The target is thioredoxin domain-containing protein 17.

Target sequence: MVIEHNVKGYDEFKTLVGELEQSEKPIFVLFSGGKDENGESWCPYCVTAEPVVHDALSKAPENAHFIHVDVGERSYWKDVNNPFRKDPKTHLVWVPTLLRWNTQKRVDSDRCSKKDLVEMVFEDDE

Starting nanobody, numbered sequentially along the chain: QVQLVESGGGLVQPRGSLRLSCAASGFTSRPVYASWYRQAPGKEREMVSTINSYGGTPNYSDSVKGRFTISRDNAKNTVYLHMNSLKPEDTAVYYCNALVGGKDPWGQGTQVTVSS

In silico complex, binder last:
């Protein structure tokens, strides 16, 4: 069973993940496009990926952290200087992106809707 | 020393309501998150709900969605679990867990009993 968190924007994400790092538990992060004023996501791949990723949480280690990050509006995401793209630890190119924090394990784009690829991110290498 | 104290448990009739409280003391920073767990006799402890201090919507286990609501009062450093439409299956000891100052303390638990 994972501990699920929801945050919006880079500052909330940075603060939360920095606090969670003090724990020894694994941290998984899904970066997803935000919703517009009508509540509709601007990111079609994110809409498809979110249920696949959530269903795969059963493969994560016991008591791991899972952070759903709303990266904000489409215009903010498209800015190549936004901090999600610039941060050395995220270096995002696409949303959705699913990664294991502080490791090289990640999948992005339409691959976040491929069950077996998503499960490999959650599974321990041992 | 960070301490978590649960309260508000008791005996309640089916379809009744109860509010649990988890008060935190002895810390210098706000909890990063707080979770409610429960453990029925002879069963494993299971997560009920989680709320973090940084935004987003709370999370709920499927067995309690639509019936339970987690909330927090930052001024009182207290997290609540509002339990509605209670069932005998909800009978358990309810525990609060949080991440505060790099530590993951647990409360001692509060008994909830839903009688027939």
């Amino acid at each position: 069973m994972v501990i699920e968190h929801n945050v919006k924007g880079y500052d909330e994400f940075k603060t939360l993940v920095g606090e969670l790092e003090q724990s020894e538990k694994p941290i998984f992060v899904l970066f997803s496009g935000g919703k517009d004023e009508n509540g509709e996501s601007w990111c079609p791949y994110c809409v498809t990926a979110e249920p696949v990723v959530h269903d795969a949480l059963s493969k994560a280690p016991e008591n791991a952290h899972f952070i759903h990050v709303d990266v904000g509006e489409r215009s903010y995401w498209k800015d190549v200087n936004n901090p999600f793209r610039k941060d050395p630890k995220t270096h995002l190119v696409w949303v959705p992106t699913l990664l294991r924090w502080n490791t090289q394990k990640r999948v992005d784009s339409d691959r976040c809707s491929k069950k077996d690829l998503v499960e490999m991110v959650f599974e321990d290498d041992e | 020393q960070v301490q978590l104290v649960e309260s508000g448990g008791g005996l309640v009739q089916p379809r009744g309501s109860l509010r649990l409280s988890c008060a935190a003391s002895g810390f210098t920073s706000r909890p990063v998150y707080a979770s409610w767990y429960r453990q029925a006799p002879g069963k494993e402890r299971e997560m009920v709900s989680t709320i973090n201090s940084y935004g987003g919507t709370p999370n709920y286990s499927d067995s309690v969605k639509g019936r339970f609501t987690i909330s927090r009062d930052n001024a009182k450093n207290t997290v609540y679990l509002h339990m509605n439409s209670l069932k005998p299956e909800d009978t358990a000891v309810y525990y609060c867990n949080a991440l505060v100052g790099g530590k993951d303390p647990w409360g001692q638990g509060t008994q909830v009993t839903v009688s027939s």

All structures and effects on binding here are computed estimates, and none has been tested experimentally.

## Round 1: two tyrosines and a glycine

Do Tyr33Leu, Tyr54Phe and Gly55Ser compromise predicted binding relative to the starting nanobody, our first reference?

Result: Yes, they do. In the reference, Tyr33 rests against target Ile3, His5, Leu20 and His65, and Tyr54 against target Thr15 and Leu16. The variant cannot be placed reliably, so blaming the lost ring at 33 is only a guess.

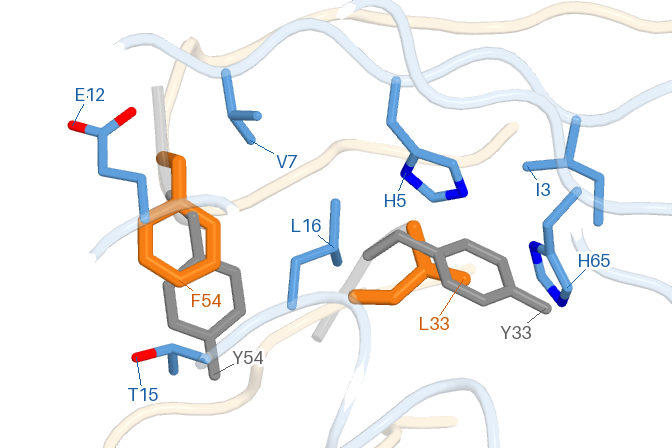
Tyr33Leu and Tyr54Phe (old side chains gray, new orange) near target Ile3, His5, Thr15 and Leu16 (blue). In every panel, a dashed line is a polar contact in that particular model; the text counts only contacts that most of the models share.

## Round 2: larger side chains

In the model, do Ser35Tyr and Gly56Ser tighten or loosen the complex?

Result: They loosen it. Ser35 originally grazes target Ile3, and Gly56 grazes target Asn6 and Val7. Extra bulk may crowd these spots, though the new arrangement is uncertain.

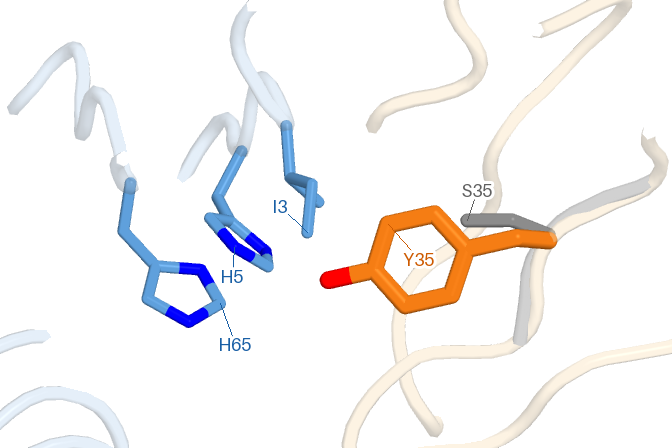
Ser35Tyr overlaid on the reference pose, near target Ile3, His5 and His65.

## Round 3: two aspartates

With Gly55Asp and Asn59Asp, would you predict a stronger or weaker binder?

Result: Weaker. In the reference, Gly55 lies near target Glu12, and Asn59 hydrogen-bonds to the backbone of target Glu4. No dependable structure emerges, but the new negative charges could repel those glutamates.

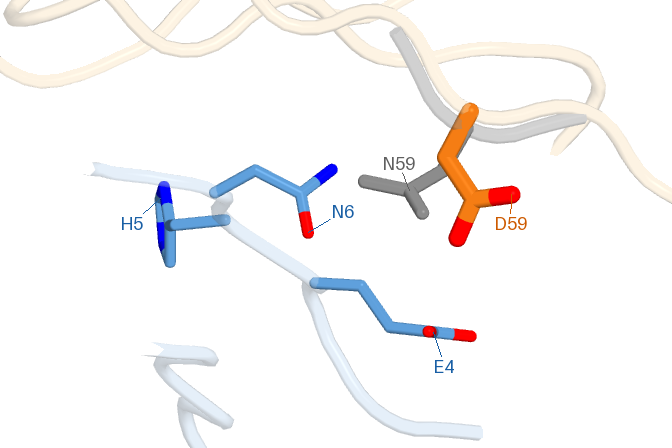
Asn59Asp overlaid on the reference pose, near target Glu4, His5 and Asn6.

## Round 4: two serines

Are Asn52Ser and Asn59Ser expected to increase affinity?

Result: Yes, a large increase is expected, and this becomes the reference. Both positions, in the CDR2 loop, switch hydrogen-bond partners on the target: 52 from the Asn6 backbone to His5, and 59 from the Glu4 backbone to that of Val2, also touching Met1.

The nanobody shifts. Thr50 meets target Ile3, Tyr54 trades target Thr15 for Val7, and Tyr54's backbone replaces Thr57's in bonding to target Asn6. Shorter side chains may let the loop settle better along this target strand.

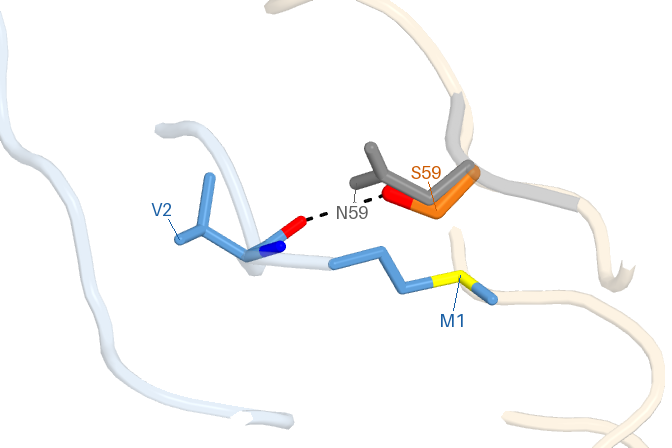
Asn59Ser near target Met1 and Val2, with the old binder overlaid on the new pose.

## Round 5: aromatic rings in CDR2

Do Ser52Trp and Tyr54Phe compromise predicted binding?

Result: Yes, severely. Ser52 normally bonds to target His5, while Tyr54 lies against target His5, Val7, Glu12 and Leu16. The variant has no trustworthy placement; tryptophan may be too big for serine's space.

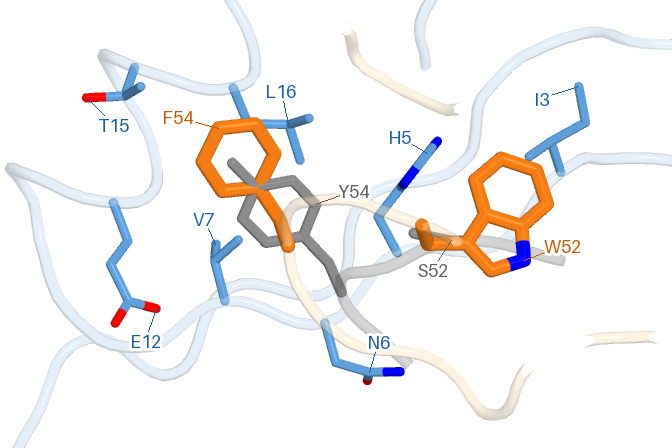
Ser52Trp and Tyr54Phe near target His5, Val7, Glu12 and Leu16.

## Round 6: replacing two glycines

Do Gly55Phe and Gly101Asp tighten or loosen the modeled complex?

Result: They loosen it greatly. Phe55 turns a faint contact with target Asn6 into a backbone hydrogen bond. In CDR3, Gly101 skims target Glu19, whereas Asp101 finds no lasting partner. Charge repulsion is plausible, but neither change is tested alone.

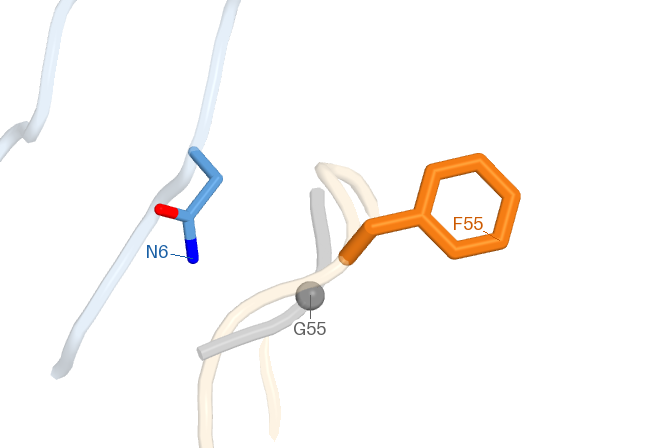
Gly55Phe beside target Asn6.

## Round 7: positions 55, 99 and 100

Would you expect Gly55Tyr, Leu99Met and Val100Ala to make a stronger or weaker binder?

Result: Much weaker, the model predicts. Tyr55 reaches target Asn6, Val7 and Lys8, while Ala100 brushes target Glu19 and Gly101's backbone bonds to it. However, Met99 gives up leucine's packing against target Leu20, and Tyr54 loses its backbone bond to target Asn6. Those losses may outweigh the gains.

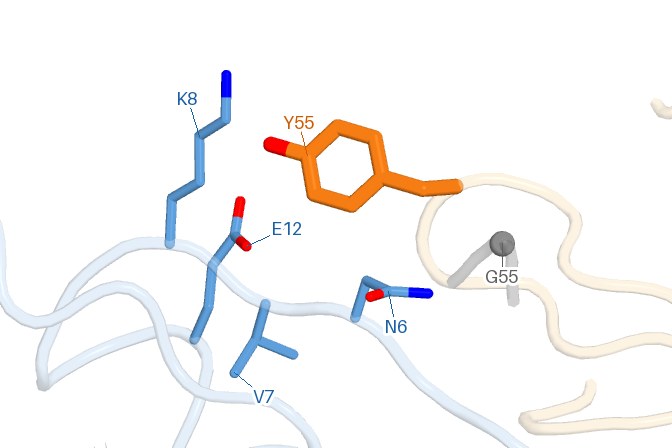
Gly55Tyr near target Asn6, Val7, Lys8 and Glu12.

## Round 8: glutamine and alanine

Are Gly55Gln and Thr57Ala expected to raise affinity?

Result: No; it should stay about the same, so the reference stands. Gln55 gains a backbone bond to target Asn6, and Ala57, like threonine, only grazes target Glu4. Further contacts appear, including a hydrogen bond from Tyr54 to target Glu19, without evident benefit.

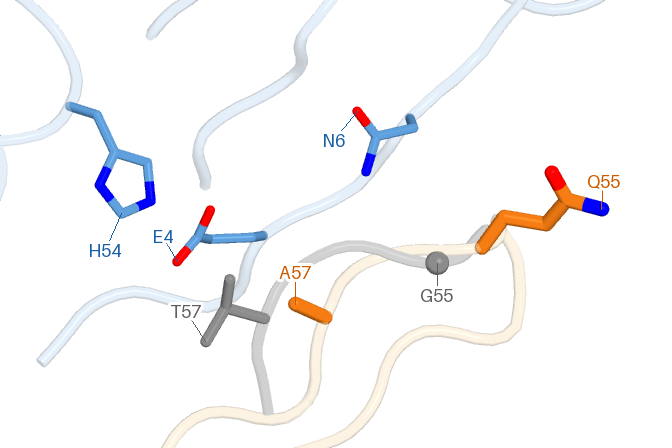
Gly55Gln and Thr57Ala with target Glu4, Asn6 and His54.

## Round 9: two threonines

Do Ser52Thr and Gly102Thr compromise computed binding?

Result: Yes, badly. In the reference, Ser52 sits against target His5, and Gly102 skims target Glu19 and Gln22. Even one extra methyl at 52 might crowd the strand, but the variant's placement is too uncertain to tell.

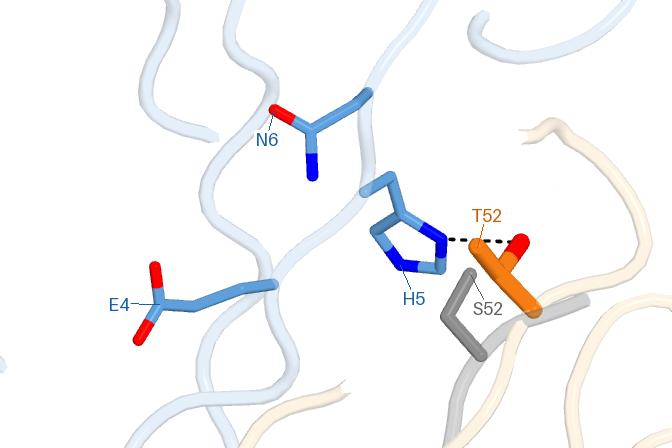
Ser52Thr near target Glu4, His5 and Asn6.

## Round 10: positions 33, 52 and 59

In the model, do Tyr33Met, Ser52Gln and Ser59Ala tighten or loosen the complex?

Result: They loosen it sharply, leaving no reliable docking. The changes remove the ring covering target Ile3, His5 and His65, along with the serines that bond to target His5 and Val2. Any of these losses could matter.

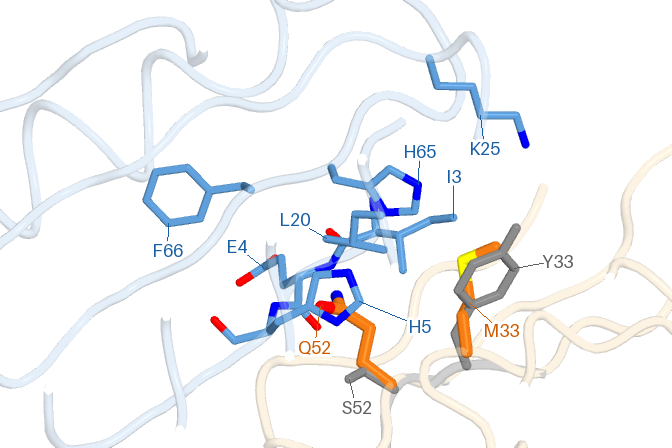
Tyr33Met and Ser52Gln overlaid on the reference pose, near target Ile3, His5 and His65.

## Round 11: positions 52, 54 and 102

With Ser52Asn, Tyr54Lys and Gly102Ser, would you predict a stronger or weaker binder?

Result: Far weaker. The new contacts cannot be trusted, but asparagine may disturb the fit at target His5, and charged lysine seems a poor substitute for a ring against hydrophobic target Val7 and Leu16.

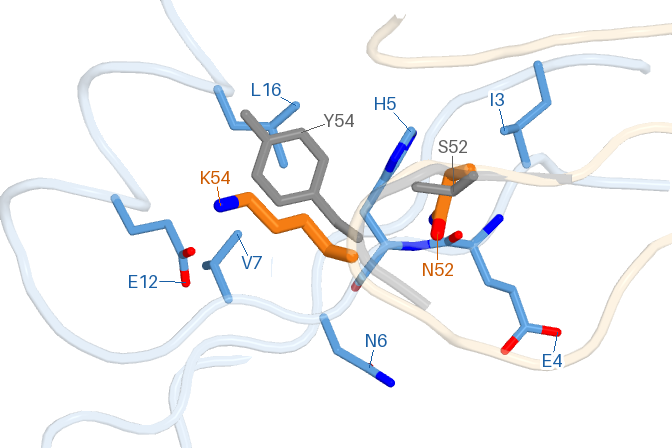
Ser52Asn and Tyr54Lys overlaid on the reference pose, near target His5, Val7 and Leu16.

## Round 12: asparagine and leucine

Are Ser52Asn and Tyr54Leu expected to increase affinity?

Result: No; a large decrease is expected. The nanobody shifts and recovers its starting hydrogen-bond pattern, with Asn52 and Thr57 on target Asn6 and Ser59 on target Glu4. Leu54 touches target Glu12, Thr15 and Leu16 but loses His5, Asn6 and Val7. This suggests that residue 52 helps set the loop's alignment.

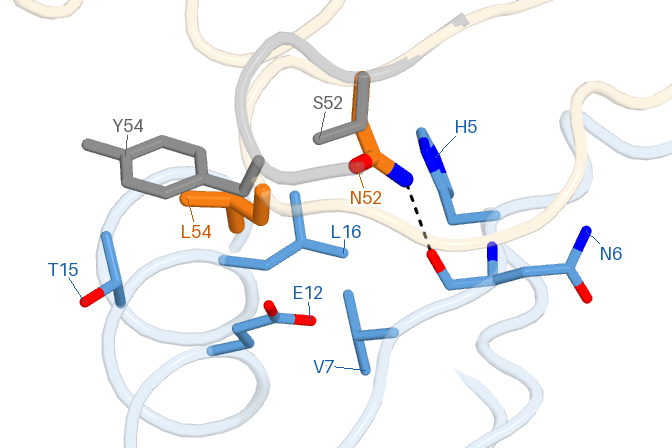
Ser52Asn and Tyr54Leu near target His5, Asn6 and Leu16, with the old binder overlaid on the new pose.

## Round 13: positions 54 and 102

Do Tyr54Phe and Gly102Thr compromise modeled binding?

Result: Yes, they weaken it. Phe54 keeps the backbone bond to target Asn6 and packing against Val7 and Leu16, but loses target His5 and Glu12. Thr102 leans on target Gln22, which glycine only brushes. Either change could be responsible.

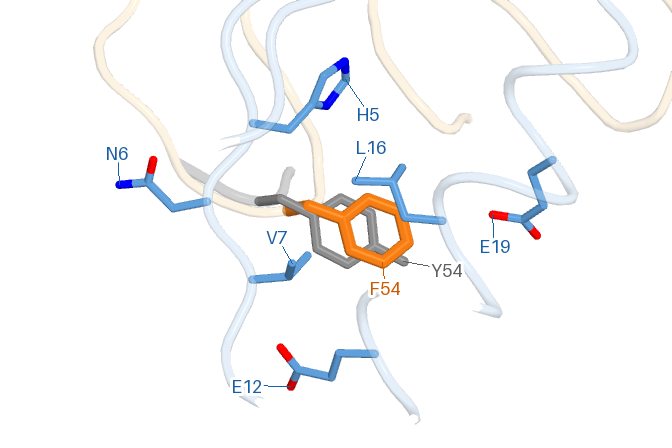
Tyr54Phe near target His5, Asn6, Val7, Glu12 and Leu16.

## Round 14: positions 50, 59 and 102

Do Thr50Phe, Ser59Leu and Gly102His tighten or loosen the computed complex?

Result: They loosen it greatly, and no clear binding mode remains. Phenylalanine may overfill the space where Thr50 meets target Ile3, and leucine lacks serine's hydroxyl for bonding to the backbone of target Val2.

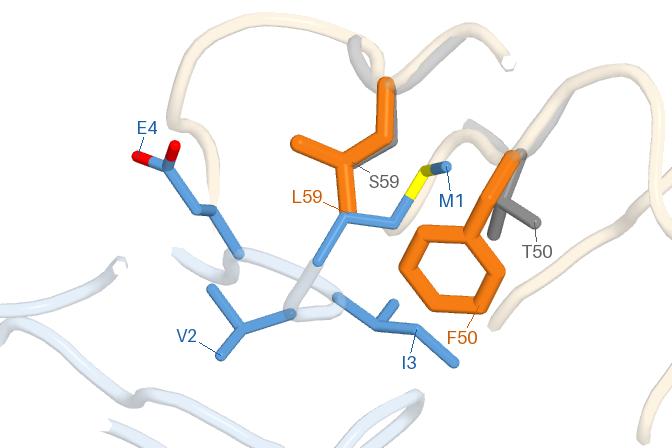
Thr50Phe and Ser59Leu overlaid on the reference pose, near target Met1 through Glu4.

## Round 15: neighboring rings

Would you expect Tyr54Phe and Gly55Tyr to make a stronger or weaker binder?

Result: Much stronger in the model, making this the reference. Phe54 covers target Val7, Glu12, Thr15 and Leu16, giving up His5 and the Asn6 bond. Where glycine offers little contact, Tyr55 lies against target Lys8 and Glu12 and hydrogen-bonds to the latter.

Elsewhere, Met47 meets target Ile3, Thr57 bonds to target Asn6, and Ser59 leaves target Met1 and Val2 for the Glu4 backbone. Both changes appear in earlier losing combinations, so their value seems to depend on what accompanies them.

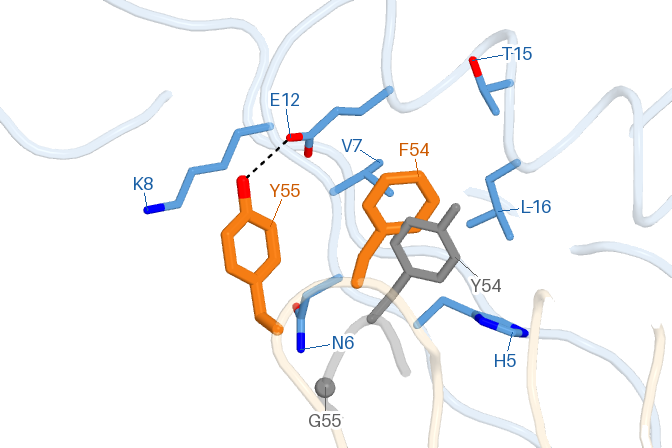
Tyr54Phe and Gly55Tyr near target Val7, Lys8, Glu12, Thr15 and Leu16.

## Round 16: one change per loop

Are Arg30Pro, Pro58Thr and Val100Ala expected to increase affinity?

Result: Yes, an increase is expected, and all three are kept. Positions 30 and 58 make no stable target contact before or after. Ala100 newly grazes target Glu19, and Gly101's backbone bonds to that glutamate, as in round 7. The smaller alanine may let CDR3 approach, though its contribution is not isolated.

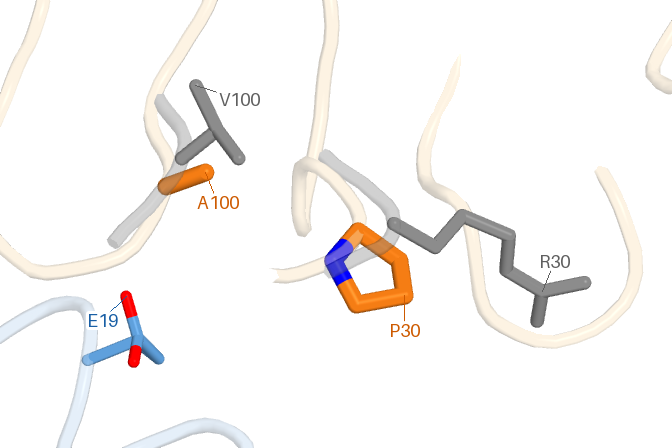
Val100Ala and Arg30Pro, shown with target Glu19.

## What this target wants

The round 16 design is the best overall, with a confidently modeled interface and far better predicted binding than the start. It carries Arg30Pro, Asn52Ser, Tyr54Phe, Gly55Tyr, Pro58Thr, Asn59Ser and Val100Ala.

Final sequence: QVQLVESGGGLVQPRGSLRLSCAASGFTSPPVYASWYRQAPGKEREMVSTISSFYGTTSYSDSVKGRFTISRDNAKNTVYLHMNSLKPEDTAVYYCNALAGGKDPWGQGTQVTVSS

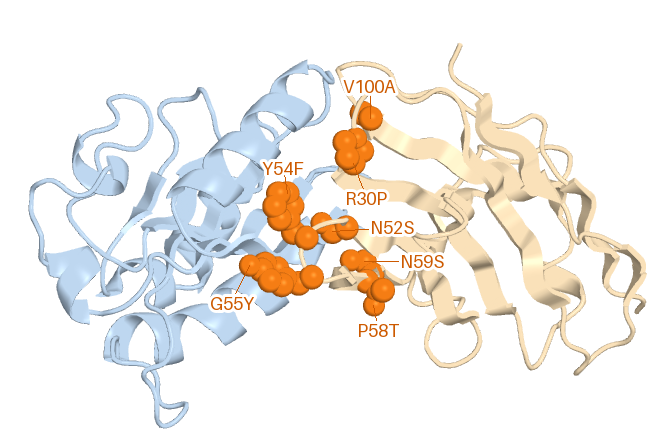
The final complex, with the target pale blue, the binder pale orange and changed side chains as orange spheres.

The predictions favor small hydroxyl-bearing side chains along the target's first strand: binder Thr50 against Ile3, with Ser52, Thr57 and Ser59 bonding to target His5, Asn6 and the Glu4 backbone. They also favor an aromatic pair, with Phe54 spanning target Val7 and Leu16 and Tyr55 reaching target Lys8 and Glu12.

Binder Tyr33, Met47 and Leu99 supply hydrophobic packing around target Ile3 and Leu20. Binder Val32 and the Gly101 backbone engage target Glu19, while Tyr37 bonds to target Lys25.

Since every round combines changes, the warnings are inferences. The models discourage anything larger than serine at binder position 52, bulk at 35, 50 or 59, losing the rings at 33 or 54, and placing acidic side chains beside the target's glutamates.